Substitutions in an antibody Fv against a Brevibacillus DUF1871 protein

The starting design is an antibody Fv that sits across a largely helical face of the DUF1871 domain-containing protein from Brevibacillus, touching it with all six CDR loops.

Target sequence: MIYAKVKSIIDRWDPIGLVGIDPEHDHYRIEINEIIKLLQSNYSTPEELAKHVESIFIEYFDDEIYNRPFAECLDVARILFTIDCD

Starting design: VH: QVQLVESGGGVVRPGRSLRLSCAASGFTFSSYRMNWVRQAPGKGLEWVAYISNRGDTIYYRDSVKGRFTISRDDSKNTLYLQMNSLRTEDTAVYYCARIAKKWLENPDKGHDFDVWGLGTTVTVSS VL: DIVMTQSPLSLSVTPGEPASISCRSSQSVEDTEIVPIVDWYLQKPGHSPQLLIYLDSNRASGVPDRFSGSGSGTEYTLKISRVEAEDVGVYYCMQYLNNQYTFGQGTKLEIK

In silico complex, binder last:
């Protein structure tokens, strides 16, 4: 299912460090839901998707807590971009 | 103390306009996403509009799109709802509500309305 | 359009007895690909609503542990293990889905 695929990618990335502290919780459920909604839209490039993914994390965690380099988010977006072909 | 206080309600005829204000105090207003929620007399709660902390993401319930405008002025710690082309079905108590901010120790927050105002009454009648 | 249907709409409970309120979402097949967010609110007579439960099962600050939330998929439940007089009011579930917040129609709880 797409939720489990996106969760696997986001938890592995763990941009806030929450999974490493408490792996039993679904710490990124809100963000995963928003990313799945992004994937249902027709974005033309991984760069466009990455900007929206970054915006999701900043909206929920603020840029005080979420401060990962854009290149890191872009690498994640490239992986996410390949999911909806399957 | 964290507080939200609405104002600007009143009695108006259909087709007229009102502007509601929500004054925030006791917290960093610019860091929080905000909502308007309404409650018609004897009825349940109904979400009206959402605005992000940066003011760049805005959502409305379908029945108010094109008539209502949510906005914020962070320098005045104030949320606004401009209501144009008012209809009798817009009659309600209007609440502003703060959306809880995520924290490292509370990452499950993000869409819960943790602070509510006292409400201001809008009556649209001919 | 998402509809949250609460059951029952009215509940009369003897003090000290348990109470249970359910909430069902009308979400579409497309929406089953995500894990929705459900909150519970209480509006006491003459007051603004207040948060009870967020993200299905987390109690808000100051909410007694006799309140618990649970659920999955399209069905969610608020339970009160022993109802007290201060619990009187109208209970609302709320779902965030598709950039919208949708409240249930409310359940009025009264003391018998």
């Amino acid at each position: 299912m797409i939720y489990a695929k996106v969760k696997s990618i986001i938890d592995r990335w763990d941009p806030i460090g929450l999974v490493g502290i408490d792996p039993e919780h679904d710490h990124y459920r809100i963000e995963i839901n928003e990313i799945i909604k992004l994937l249902q839209s027709n974005y033309s490039t991984p760069e466009e998707l990455a900007k929206h993914v970054e915006s999701i994390f900043i909206e929920y965690f603020d840029d005080e807590i979420y401060n990962r380099p854009f290149a890191e988010c872009l690498d994640v977006a490239r992986i996410l971009f390949t999911i909806d072909c399957d | 103390q964290v507080q939200l206080v609405e104002s600007g309600g009143g009695v108006v005829r259909p087709g007229r306009s009102l502007r509601l204000s929500c004054a925030a105090s006791g917290f960093t207003f610019s860091s929080y996403r905000m909502n308007w929620v309404r409650q018609a007399p004897g009825k349940g709660l109904e979400w009206v509009a959402y605005i992000s902390n940066r003011g760049d993401t805005i959502y409305y319930r379908d029945s108010v799109k094109g008539r209502f405008t949510i906005s914020r002025d962070d320098s005045k710690n104030t949320l606004y709802l401009q209501m144009n082309s008012l209809r009798t079905e817009d009659t309600a108590v209007y609440y502003c509500a703060r959306i809880a901010k995520k924290w490292l120790e509370n990452p499950d927050k993000g869409h819960d309305f943790d602070v509510w105002g006292l409400g201001t009454t809008v009556t649209v009648s001919s | 359009d998402i509809v949250m249907t609460q059951s029952p709409l009215s509940l009369s409970v003897t003090p000290g007895e348990p109470a249970s309120i359910s909430c069902r979402s009308s979400q579409s097949v497309e929406d089953t690909e995500i894990v929705p967010i459900v909150d519970w609110y209480l509006q006491k007579p003459g007051h603004s609503p207040q948060l009870l439960i967020y993200l299905d099962s987390n109690r808000a600050s100051g909410v007694p542990d006799r309140f618990s939330g649970s659920g999955s998929g399209t069905e969610y439940t608020l339970k009160i293990s022993r109802v007290e007089a201060e619990d009187v009011g109208v209970y609302y579930c709320m779902q965030y889905l598709n950039n919208q917040y949708t409240f249930g129609q409310g359940t009025k709880l009264e003391i018998k």

All structures and binding effects described here are computed, and experiments would be needed to confirm them. Numbering is sequential along each chain. Antibody residues are marked HC (heavy chain) or LC (light chain), and unmarked residues belong to the target.

The HC covers Glu59 to Asp63, and HC Lys102 lies against Ile30, Tyr60 and Phe61 while forming a salt bridge with Glu31. The LC meets the helix carrying Arg29 to Lys37, along with Ile2 and Tyr3. Each step mutates the template, meaning the best design so far.

Step 1, LC Ile37Tyr in CDR-L1, is predicted to bind far better and becomes the template. Both side chains rest on Ile30, which the broader aromatic ring may cover more effectively. The surroundings also shift: Lys37 gains bonds to LC Asp31 and LC Asn98, and LC Val35 adds a backbone hydrogen bond to Arg29, while the bond from LC Tyr96 to Glu34 is among the contacts lost.

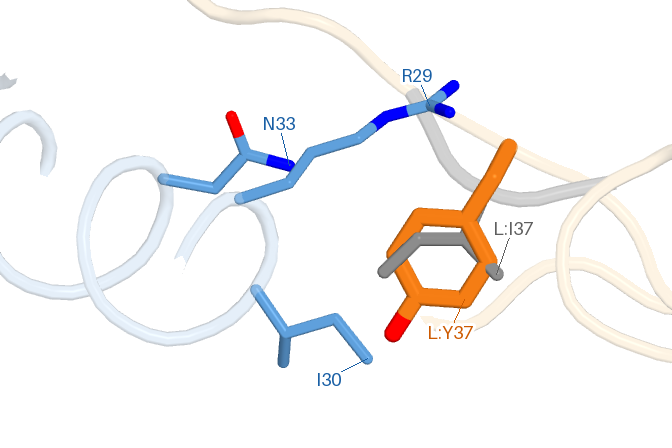
LC Ile37Tyr with Arg29, Ile30 and Asn33, showing the old side chain in gray, the new one in orange and target residues in blue. These views use one predicted model apiece and draw its polar contacts as dashes; the description keeps to bonds found in a majority of the models.

In step 2, LC Glu33Gly scores below the template. This CDR-L1 glutamate leans on Ile2, which glycine only grazes, so the lost side-chain packing probably matters. Lys37 also exchanges its two new partners for LC Asn99.

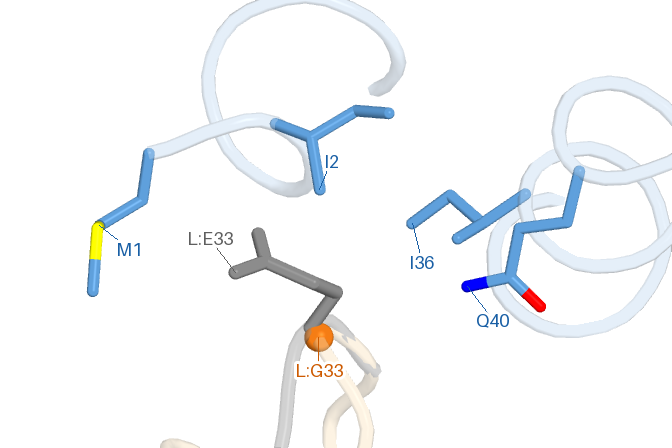
LC Glu33Gly beside target Met1, Ile2, Ile36 and Gln40.

LC Asn99Lys, in CDR-L3, comes out far behind in the prediction at step 3. The asparagine has no persistent target contact in the template, and the variant cannot be placed reliably, so the contacts do not explain the loss.

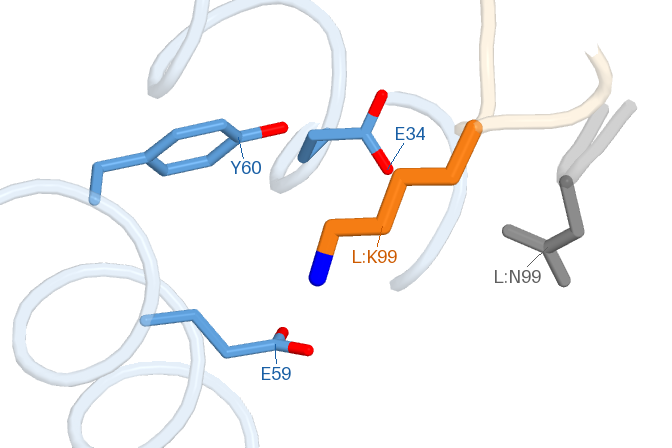
LC Asn99Lys laid onto the template's pose, with target Glu34, Glu59 and Tyr60.

Step 4, LC Glu30Arg, leaves predicted affinity about the same, and the template stays. Both residues make a backbone hydrogen bond to Gln40, and arginine also packs against it. A contact made through the backbone may explain why this CDR-L1 position tolerates charge reversal.

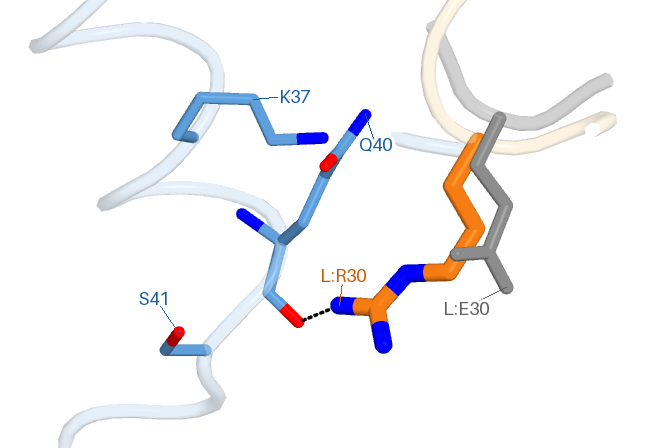
LC Glu30Arg near target Lys37, Gln40 and Ser41.

With HC Lys102Trp in step 5, predicted affinity is far lower. This CDR-H3 lysine pairs its charged tip with Glu31, lies along Tyr60 and Phe61, and shares a main-chain hydrogen bond with Tyr60. The variant has no dependable binding position, plausibly because tryptophan adds bulk and removes the charge.

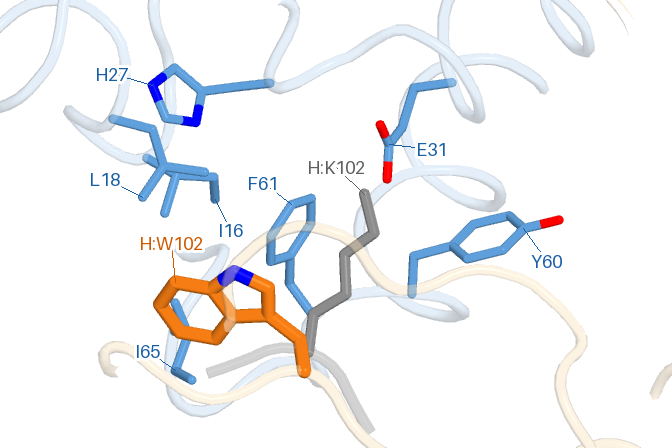
HC Lys102Trp among target residues including His27, Glu31, Tyr60 and Phe61.

Step 6, LC Glu33Gly/Ile34Gly, is expected to be a much weaker binder. The original side chains cover Ile2, Asn33 and Ile36, and without them the Fv's placement is uncertain. Adjacent glycines may loosen the loop as well as remove packing surface.

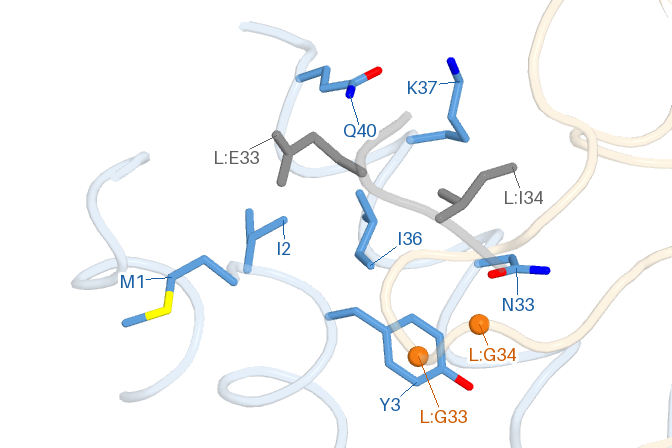
LC Glu33Gly/Ile34Gly laid onto the template's pose, with target residues including Ile2, Asn33 and Ile36.

HC Lys102Val/LC Val35Met scores far below the template in step 7. HC Val102 touches Leu18 and Phe61 but lacks the lysine's links to Glu31 and Tyr60, and HC Lys101 stops packing against Asp62. LC Met35 preserves the old contacts with Tyr3, Arg29 and Asn33. This points toward the HC mutation, although the pair alone cannot settle it.

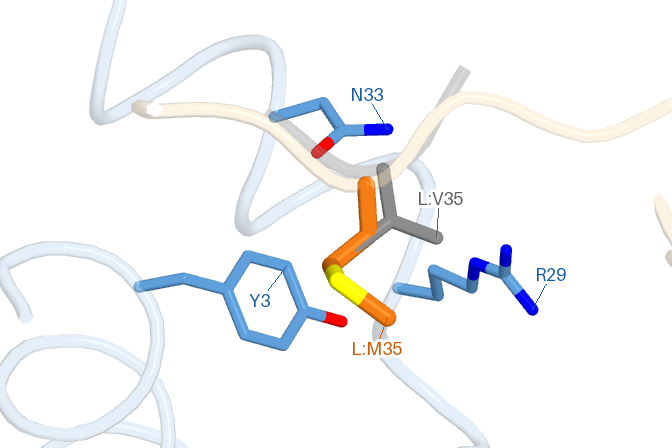
LC Val35Met with target Tyr3, Arg29 and Asn33.

Step 8 combines HC Arg33Gln/LC Ile34Val and is predicted to bind far worse. In CDR-H1, glutamine still touches Glu59 but loses the arginine's bond to its backbone and the packing against Tyr60. Glu59 also loses its bond to HC Tyr50 and lies near HC Asp56, where like charges may repel. The smaller LC Val34 still reaches Asn33 and Ile36, and its share of the loss is unresolved.

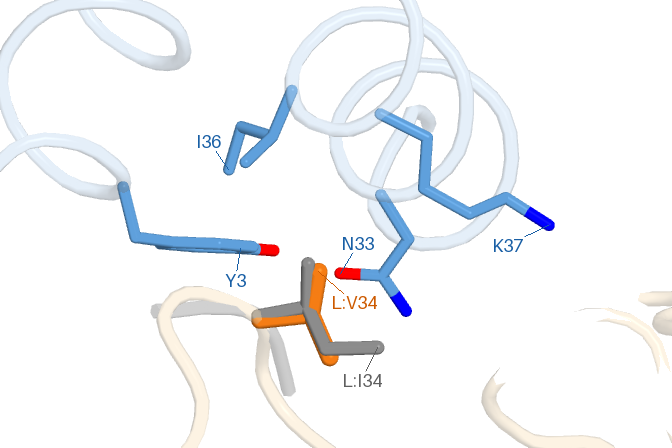
LC Ile34Val with target Tyr3, Asn33, Ile36 and Lys37.

In step 9, LC Asp31Gly/Glu33Leu comes out far behind in the prediction. It replaces two CDR-L1 acids, one paired with Lys37 and the other resting on Ile2, and no trustworthy pose results. Either mutation could be responsible.

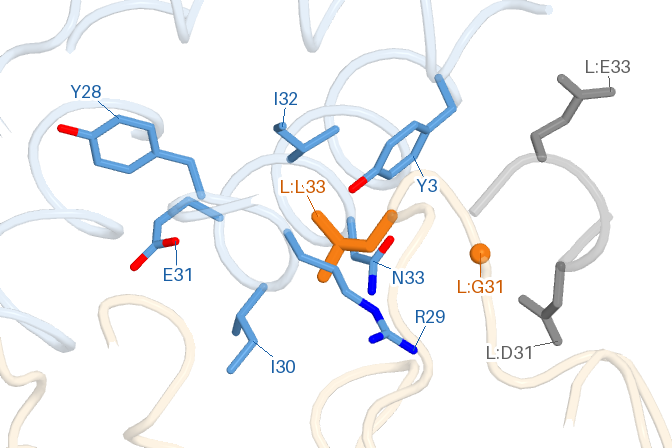
LC Asp31Gly/Glu33Leu laid onto the template's pose, with target Tyr3 and Tyr28 through Asn33.

Step 10, HC Lys109Ala, has higher predicted affinity and is carried forward. Both residues only brush Ile30, so the contacts offer no explanation. One possibility is that this part of CDR-H3 benefits from shedding a flexible, charged side chain that has no partner on the target.

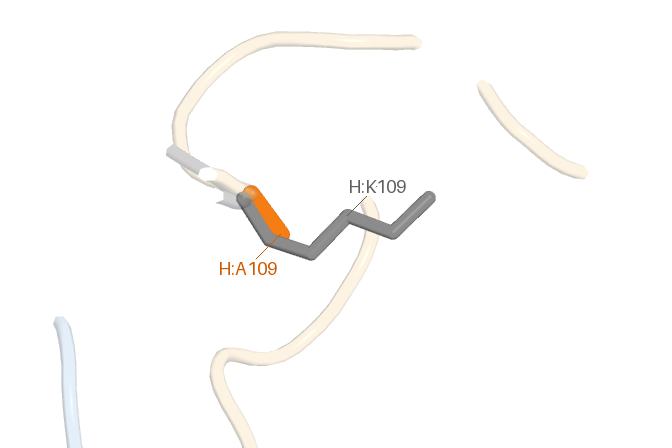
HC Lys109Ala, with no target residue close enough to draw.

HC Glu105Asp scores far below the new template in step 11. Neither acid holds a lasting target contact, and the only interface change is a lost backbone hydrogen bond from LC Val35 to Arg29. That hardly accounts for so large a drop, which may reflect an effect on the shape of CDR-H3.

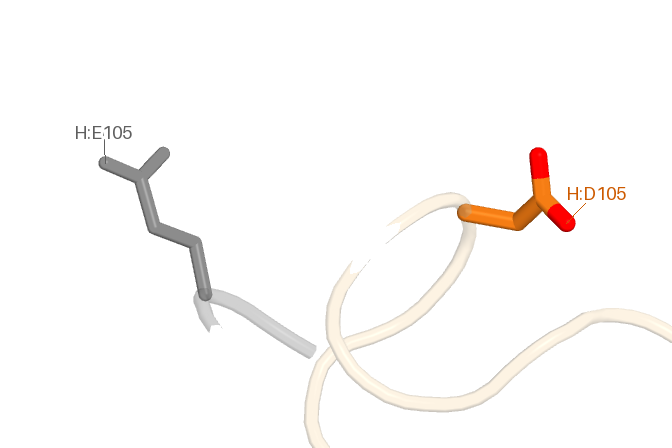
HC Glu105Asp, with the template laid onto the new pose and no target residue near enough to draw.

Step 12 makes HC Lys102Val alone, and predicted affinity is far lower. Valine keeps the packing against Tyr60 and Phe61 but cannot pair with Glu31, and a new hydrogen bond from HC Ser31 to Asp62 does not compensate. Nonpolar contact without the charge appears insufficient here.

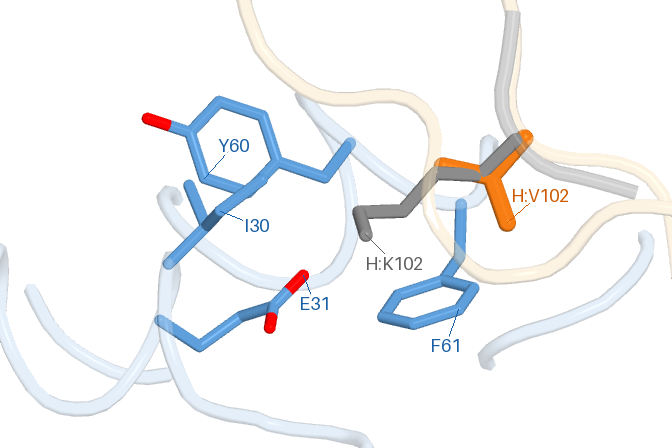
HC Lys102Val with target Ile30, Glu31, Tyr60 and Phe61.

In step 13, HC His111Val is expected to be a weaker binder. The CDR-H3 histidine both rests against Tyr60 and hydrogen-bonds to it, whereas valine touches Ile30 instead, suggesting that a polar ring suits this site. Backbone bonds from LC Val35 and LC Pro36 to Arg29 also disappear, though HC Arg33 gains a bond to the Glu59 backbone.

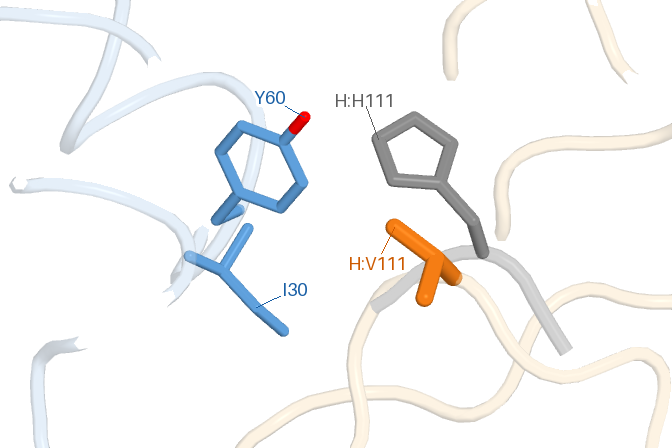
HC His111Val with target Ile30 and Tyr60.

Step 14, HC Lys102His/LC Tyr37Thr, is predicted to bind much worse. Histidine, shorter than lysine and usually neutral, keeps no stable hold on Glu31, Tyr60 or Phe61, while threonine touches Arg29 in place of Ile30. New HC contacts with Glu59 and Ile65 do not offset the combined change.

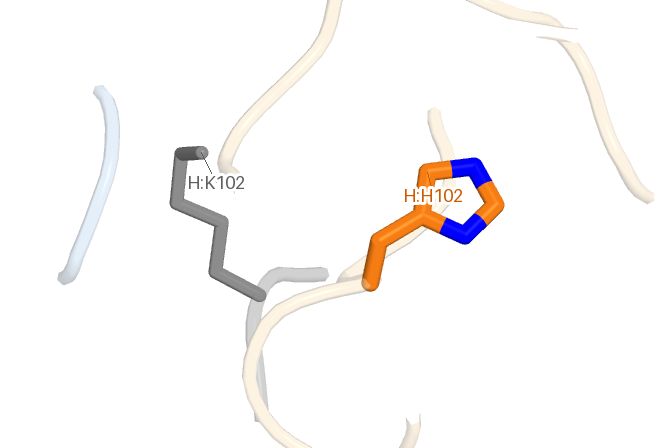
HC Lys102His, with the template laid onto the new pose and no target residue within drawing range.

HC Leu104Arg/LC Glu33Gly comes out behind in the prediction at step 15. In CDR-H3, arginine packs against Leu18, which leucine only skims. Glycine again gives up the packing on Ile2, and Lys37 changes partners as in step 2. The glycine may therefore explain the loss, leaving the arginine's effect unclear.

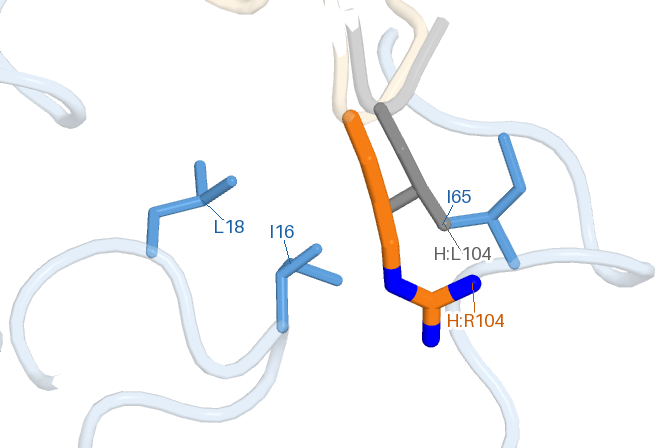
HC Leu104Arg near target Ile16, Leu18 and Ile65.

Step 16, HC Tyr50His/Trp103Thr, scores above the template and replaces it. In CDR-H2, histidine gives up the tyrosine's hydrogen bond to Glu59, while HC Arg33 moves from packing against that glutamate to a salt bridge with it. HC position 103 stays at the fringe of Ile65, and LC Val35 loses its backbone bond to Arg29. The new charge pair may underlie the gain, but neither mutation can be credited alone.

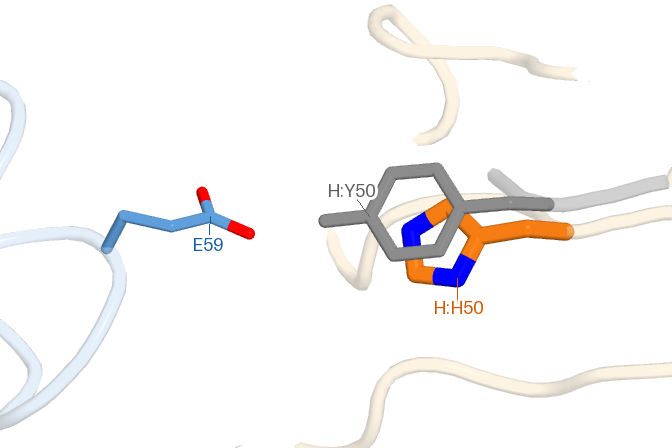
HC Tyr50His beside target Glu59.

With HC Lys102Arg in step 17, predicted affinity is lower. Arginine retains the contacts with Glu31, Tyr60 and Phe61, and adds packing on Ile30 and a hydrogen bond to the His27 backbone. However, the salt bridge from HC Arg33 to Glu59 is lost, suggesting that the larger group fits at a cost elsewhere.

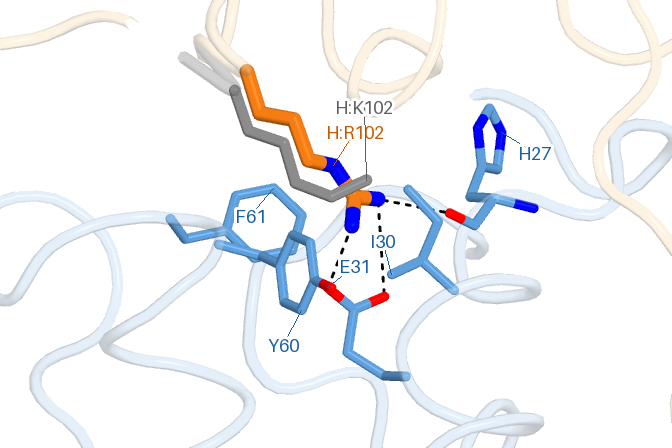
HC Lys102Arg with target His27, Ile30, Glu31, Tyr60 and Phe61.

The best design overall comes from step 16. It carries LC Ile37Tyr and HC Tyr50His/Trp103Thr/Lys109Ala, and is predicted to bind far better than the start.

Final design: VH: QVQLVESGGGVVRPGRSLRLSCAASGFTFSSYRMNWVRQAPGKGLEWVAHISNRGDTIYYRDSVKGRFTISRDDSKNTLYLQMNSLRTEDTAVYYCARIAKKTLENPDAGHDFDVWGLGTTVTVSS VL: DIVMTQSPLSLSVTPGEPASISCRSSQSVEDTEIVPYVDWYLQKPGHSPQLLIYLDSNRASGVPDRFSGSGSGTEYTLKISRVEAEDVGVYYCMQYLNNQYTFGQGTKLEIK

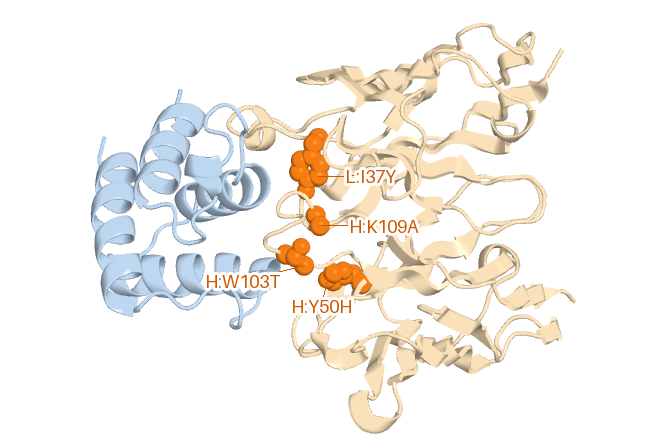
The whole final complex, with the target in pale blue, the binder in pale orange and side chains that differ from the start as orange spheres.

Against this target, the predictions favor positive side chains that pair with its acids while lying against its aromatic rings: HC Lys102 at Glu31, Tyr60 and Phe61, and HC Arg33 at Glu59 and Tyr60, supported by the hydrogen-bonding ring of HC His111. On the LC, they favor tyrosine at position 37 over target Ile30 and glutamate at position 33 against target Ile2. The best design also retains hydrophobic LC Ile34 and LC Val35, and pairs LC Asp56 with Arg29, although that pair is never tested. Alanine is preferred at HC position 109, as are HC His50 and HC Thr103 together.

The predictions disfavor replacing HC Lys102, especially with an uncharged residue, and trimming CDR-L1 contact residues to glycine. They also favor keeping HC Glu105 and LC Asn99, where the tested mutations are costly even though neither residue holds a steady target contact in the template.